# Nanobody variants against an Actinomycetes NIPSNAP domain-containing protein

Target, a NIPSNAP domain-containing protein from Actinomycetes: MAEYMLAQLRLRYGFATLERYNATMPLVRDLFESQGIRLRHGVVTRVGPLFEAWNLWEIEDQGHVARAFAALASSPSPEFETVAQALDEIVVSEDVRYLESLPFSPV

Starting nanobody, numbered sequentially along the chain: QLQLVESGGGLVQAGGSLRLSCTASGSTGSMGWFRQGPGKEREFVASITYFGGVTYYVDSVKGRFTISRDNAKNTLYLQMNSLKSEDTAVYYCAARRLGGGSKYAHWGKGTRVTVSS

This is the structural model for those sequences.
Amino acid sequence: MAEYMLAQLRLRYGFATLERYNATMPLVRDLFESQGIRLRHGVVTRVGPLFEAWNLWEIEDQGHVARAFAALASSPSPEFETVAQALDEIVVSEDVRYLESLPFSPV
Amino acid sequence: QLQLVESGGGLVQAGGSLRLSCTASGSTGSMGWFRQGPGKEREFVASITYFGGVTYYVDSVKGRFTISRDNAKNTLYLQMNSLKSEDTAVYYCAARRLGGGSKYAHWGKGTRVTVSS
């Protein structure tokens, strides 16, 4: 049974923000992957609320993300510092859901 | 509007410790502490990000001060150890909104810290 965390992000309006988001998220993905958290899908709205992005992360349990941040923060790399500052500057809000897969899911 | 209220200031002897708190009336992005000593301009002391809890310190306080935050309580802390007379100042809590760029737009009224020799 796979467990997931869905992060729904509302971003600051503007092309510059989306550009920075696209530059930042590969770093986030790599940092989380070093902690066993794998990005399954990253999407942005084409129709609907503008500058809204969804990231689906595969996790071990509800506490996995908190443990990952604690580990990364205990000896922060330049990449981790870059990510933390960038997200604080461009993410207006985040809604988080913890999910489990259903039997019909291909993943 | 977002309100920031500091507490925990006071008089302490050199070598002593104090813990400052700042409670925000709502959610914030990065938060920080700034201070203004007698006859000086306001200077950066420490900050902490919302995402990742990454901390930054001015060199003069590294190893002595520890910034932390409790996002569930909208509260920022500054643990000040090994205090020196040069730490005497009014300490201000400051915050950015999430997604608000790099500018600290919200400020508390400050709490006074006096370090006596």

Every structure and outcome here was predicted by computation, not measured in a lab.

Round 1. The binder mutation V54Y appeared beneficial to predicted binding and became the template. Valine had rested against target F80, E81 and A84. Tyrosine traded A84 for P76 and hydrogen-bonded to E81, suggesting that a longer side chain with a polar tip suited this patch. Binder Y56 also gained contact with target E81, including a hydrogen bond, and binder F51 reached target E94.

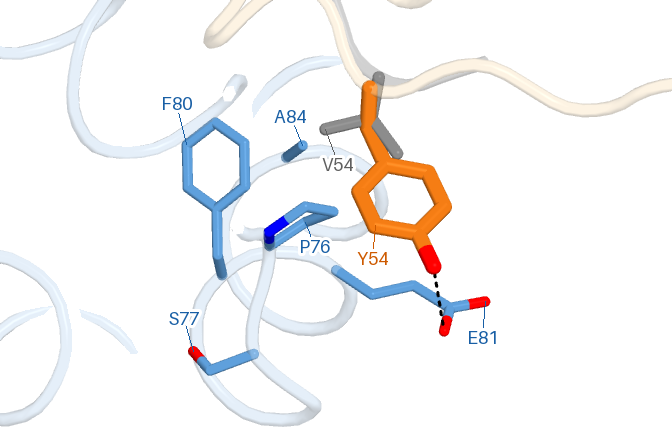
V54Y, with the old side chain gray, the new one orange, and target P76, S77, F80, E81 and A84 blue. Dashes in these pictures mark polar contacts in a single prediction; the discussion ignores those that don't recur across predictions.

Round 2. Relative to the template, G52W made the predicted interaction much stronger, and it was kept. Glycine had only grazed target F69, A73 and F80. Tryptophan settled among target V28, L31, F32, F69, F80, V83, A84 and L87, so the gain probably came from filling a hydrophobic pocket between helices.

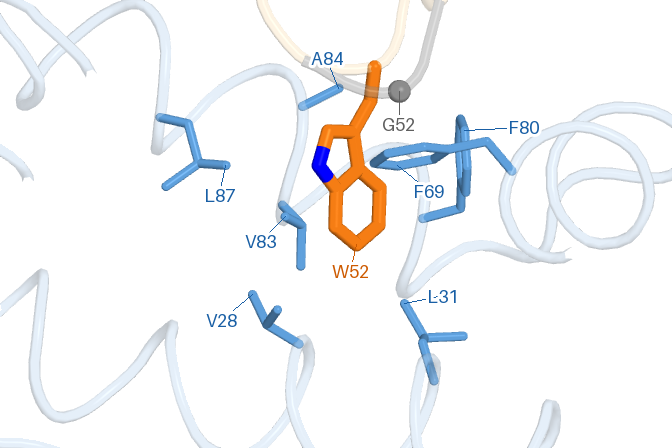
G52W with target V28, L31, F69, F80, V83, A84 and L87.

Round 3. The modelled interface after G99R was plausibly far less stable. Glycine had formed backbone-to-backbone hydrogen bonds with target D88 and V91. The variant could not be placed reliably on the target, so its contacts were unknown, but such a close backbone approach may have left no room for arginine.

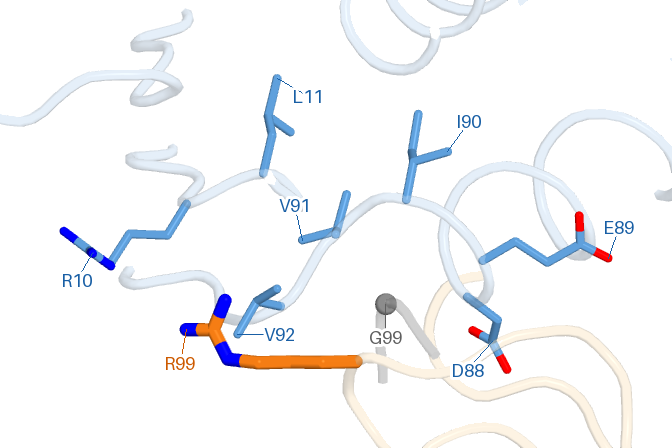
G99R laid onto the template's pose, with target R10, L11 and D88 through V92.

Round 4. S30T appeared to benefit predicted binding and joined the template. Serine and threonine both hydrogen-bonded to target D88 through backbone and side chain, so the contacts did not explain the gain. Threonine's branching may have steadied the hydroxyl.

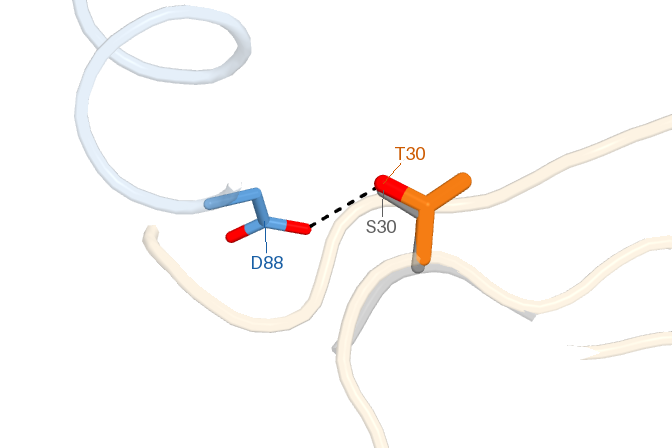
S30T with target D88.

Round 5. Compared with the template, Y54K made the computed interaction much weaker. Lysine replaced tyrosine's hydrogen bond to target E81 with a salt bridge and touched A84 instead of P76. Binder Y56 also lost its hold on target E81 and Q85. An opposite charge seemingly could not make up for the ring and the neighboring contacts.

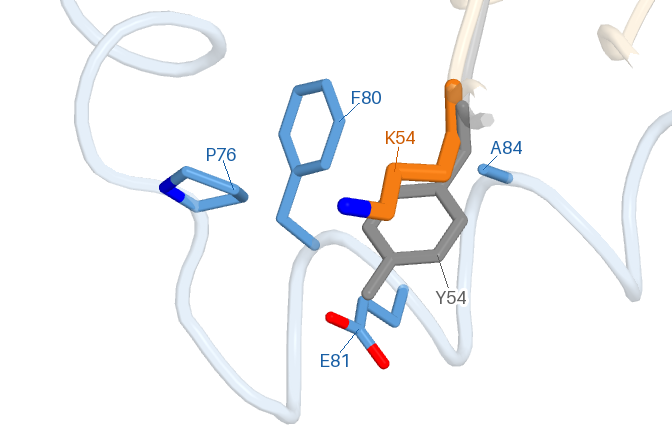
Y54K with target P76, F80, E81 and A84.

Round 6. After G99Y, the interface was predicted to be far less stable. Tyrosine lay against target R12 and V92, and its backbone bonded to R12, but glycine's backbone bonds to target D88 and V91 were gone. That pairing was probably worth more than the added packing.

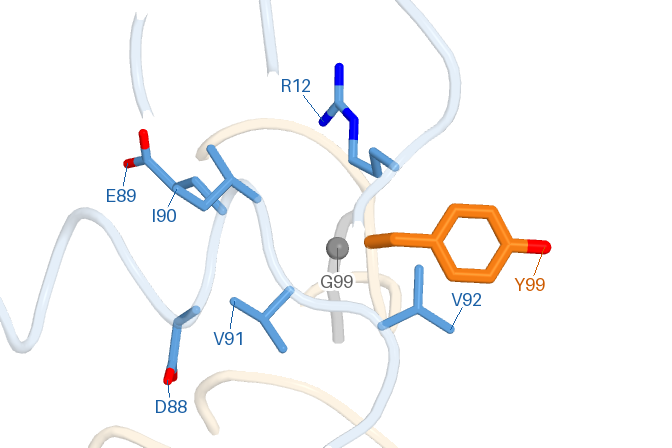
G99Y with target R12 and D88 through V92.

Round 7. F51N appeared detrimental to predicted binding. Phenylalanine had covered target L87, D88, V91 and E94. Asparagine kept the backbone bond to D88 and added a side-chain one, but packed only against L87. Broad coverage by the ring seemed to matter more than the extra hydrogen bond.

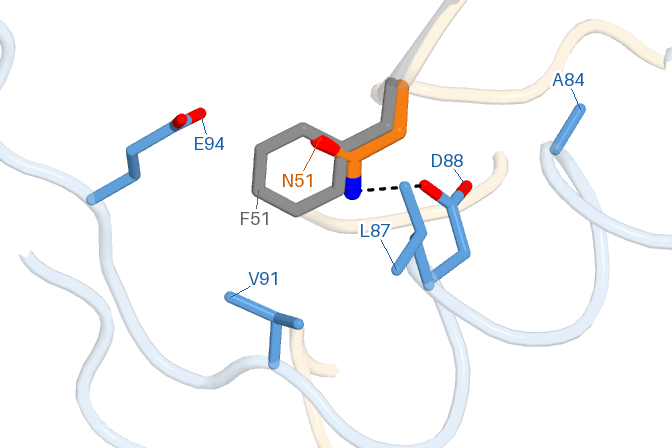
F51N with target A84, L87, D88, V91 and E94.

Round 8. Relative to the template, G29H made the modelled interaction much weaker. Glycine had scarcely met target D88, whereas histidine bonded to the backbone of target D88, V91 and V92 and leaned on V92. Binder G99 lost its bonds to D88 and V91, and binder Y56 stopped packing against target Q85. Histidine may have competed with the G99 loop for the same stretch of backbone.

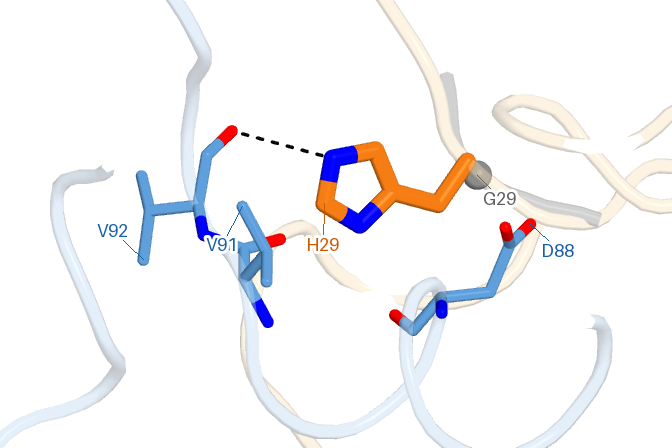
G29H with target D88, V91 and V92.

Round 9. The predicted interface after Y56W was plausibly more stable, and the mutation was carried forward. Both residues packed against target E81 and Q85 and hydrogen-bonded to E81, though tryptophan gave up tyrosine's bond to Q85. No new contact explained the gain, but the larger ring may have covered this helix surface better.

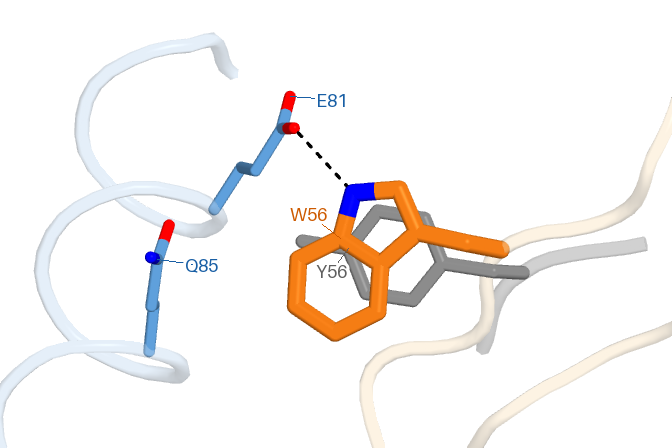
Y56W with target E81 and Q85.

Round 10. T49H appeared highly detrimental to predicted binding. Threonine had sat against target A84 and D88, and the variant gave no dependable binding arrangement. A rigid ring may have been too bulky so near the target helix.

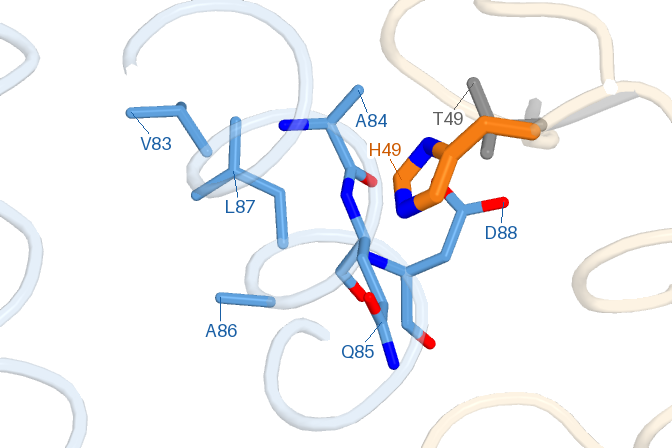
T49H laid onto the template's pose, with target V83 through D88.

Round 11. Against the template, G29N made the expected interaction much weaker. Unlike glycine, asparagine pressed on target D88 and bonded to its backbone. Binder G99 lost its own bond to D88, and binder L98 came away from target D88 and V92. As with histidine, a side chain here seemed to displace the G99 loop.

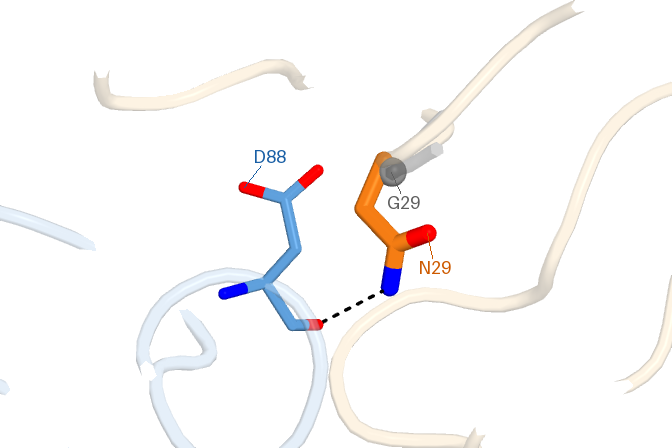
G29N with target D88.

Round 12. The modelled interface after G99P was plausibly less stable. Proline, which has no backbone NH, exchanged glycine's bonds for packing against target R12, E89, I90 and V92. Binder L98 left target V92, and binder G101 lost its backbone bond to target E89. A new backbone bond from binder G100 to target D88 may have softened the loss compared with arginine and tyrosine.

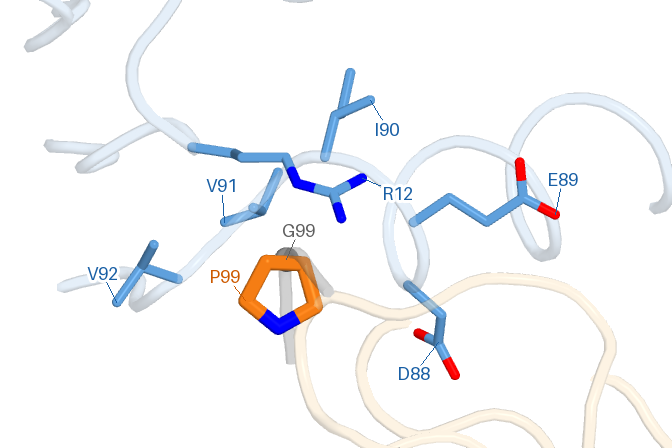
G99P with target R12 and D88 through V92.

Round 13. Y50R appeared to harm predicted binding. Both residues made the same backbone bond to target D88, so the effect was probably indirect. Binder F51 lost contact with target L87, binder L98 with target D88, and binder G101 with the backbone of target E89.

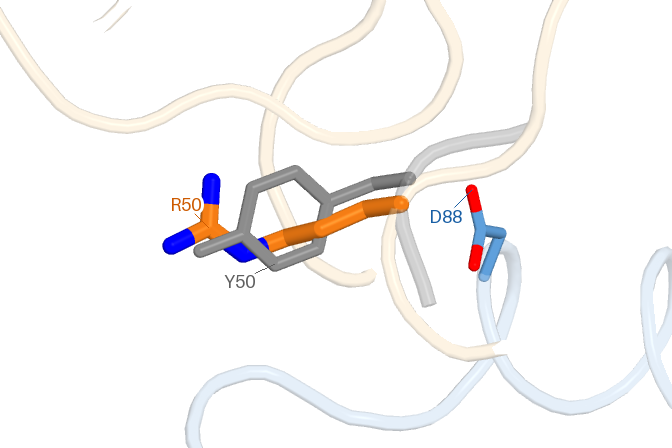
Y50R with target D88.

Round 14. Relative to the template, Y54W made the predicted interaction much weaker. Tyrosine by now touched target P76, F80, E81 and A84. Tryptophan kept that packing but lacked the hydrogen bond to E81. Together with valine and lysine, this suggested that the site favored a ring and a well-placed hydroxyl in combination.

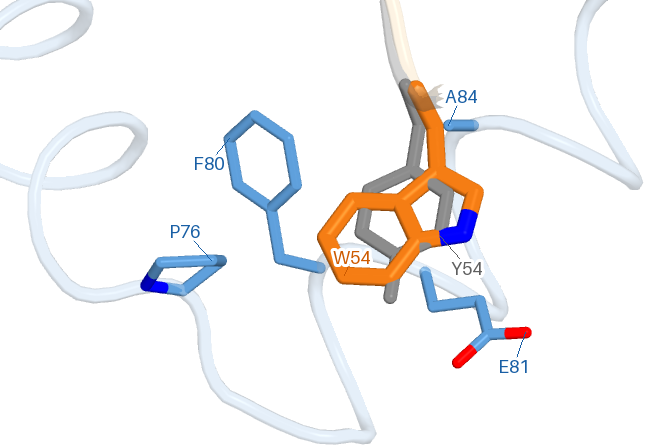
Y54W with target P76, F80, E81 and A84.

Round 15. After T49L, the interface was computed to be far less stable. Threonine had fitted against target A84 and D88, but the leucine variant's placement was too uncertain to show contacts. Leucine and histidine are both larger than threonine, which pointed to limited space, although loss of the hydroxyl could also have mattered.

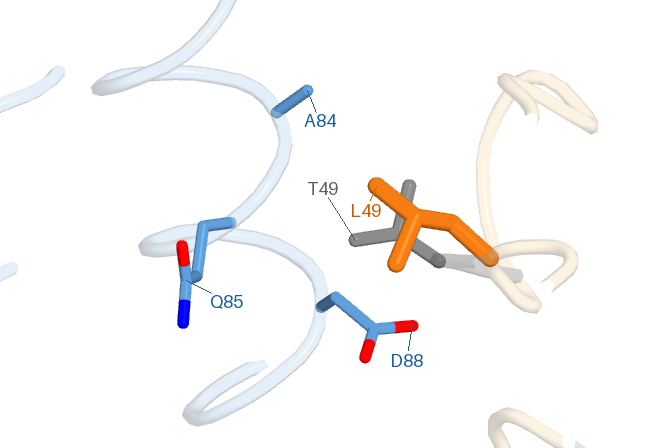
T49L laid onto the template's pose, with target A84, Q85 and D88.

Round 16. S102A appeared inconsequential for predicted binding, and the template kept serine. Either residue merely brushed target E89, so the hydroxyl probably contributed little at this edge of the interface.

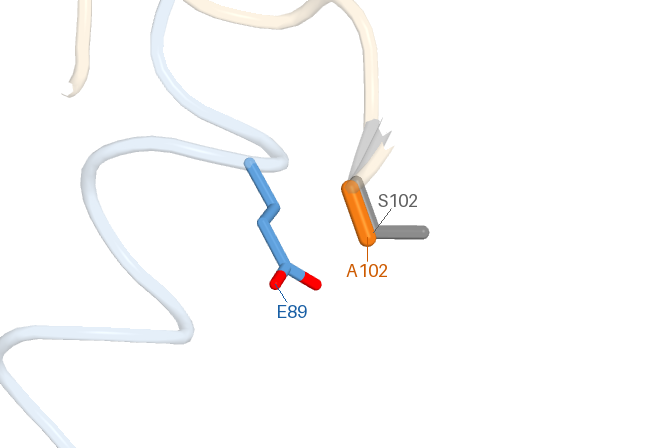
S102A with target E89.

Round 17. Compared with the template, L98F made the modelled interaction much weaker. Leucine had spanned target D88 and V92, while phenylalanine met only V92. A flat ring may have fitted this spot less well than a branched aliphatic chain.

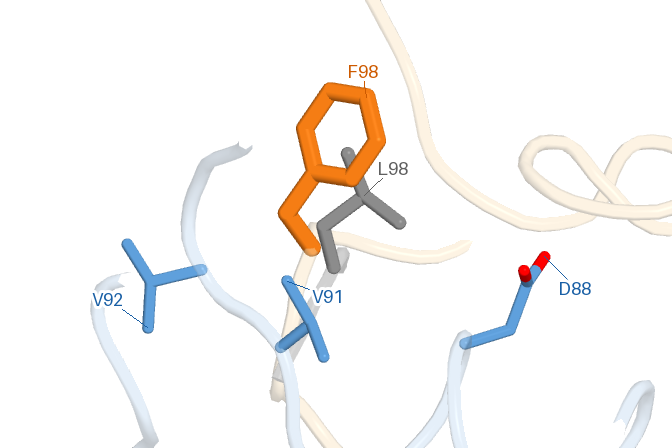
L98F with target D88, V91 and V92.

The best design combined S30T, G52W, V54Y and Y56W. Its interface was modelled with confidence, and it was predicted to bind far better than the starting nanobody.

Final sequence: QLQLVESGGGLVQAGGSLRLSCTASGSTGTMGWFRQGPGKEREFVASITYFWGYTWYVDSVKGRFTISRDNAKNTLYLQMNSLKSEDTAVYYCAARRLGGGSKYAHWGKGTRVTVSS

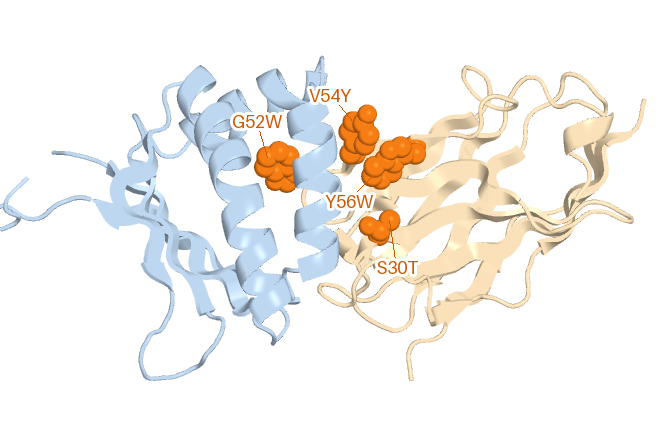
The whole final complex, with the target pale blue, the binder pale orange and the side chains that differ from the start as orange spheres.

The predictions favored a binder that combined aromatic packing along the target helix from F80 to I90 with hydrogen bonds centered on target D88. Binder position 52 wanted a large hydrophobic ring for the pocket, and tryptophan there gave the largest gain. Phenylalanine was preferred at 51, over target L87 and V91, while tyrosine at 54 and tryptophan at 56 each offered target E81 both packing and a hydrogen bond. Around target D88, the favored binder residues were threonine at 30 and 49, tyrosine at 50 and leucine at 98. Binder G99 and G101 paired with the target backbone, and binder R96 formed a salt bridge with target E89, though G101 and R96 were never varied.

On the binder, the predictions argued against side chains at 29 or 99, extra bulk at 49, arginine at 50, a small polar residue at 51, lysine or tryptophan at 54, and phenylalanine at 98. New contacts did not pay off when they came at the cost of binder G99's backbone pairing.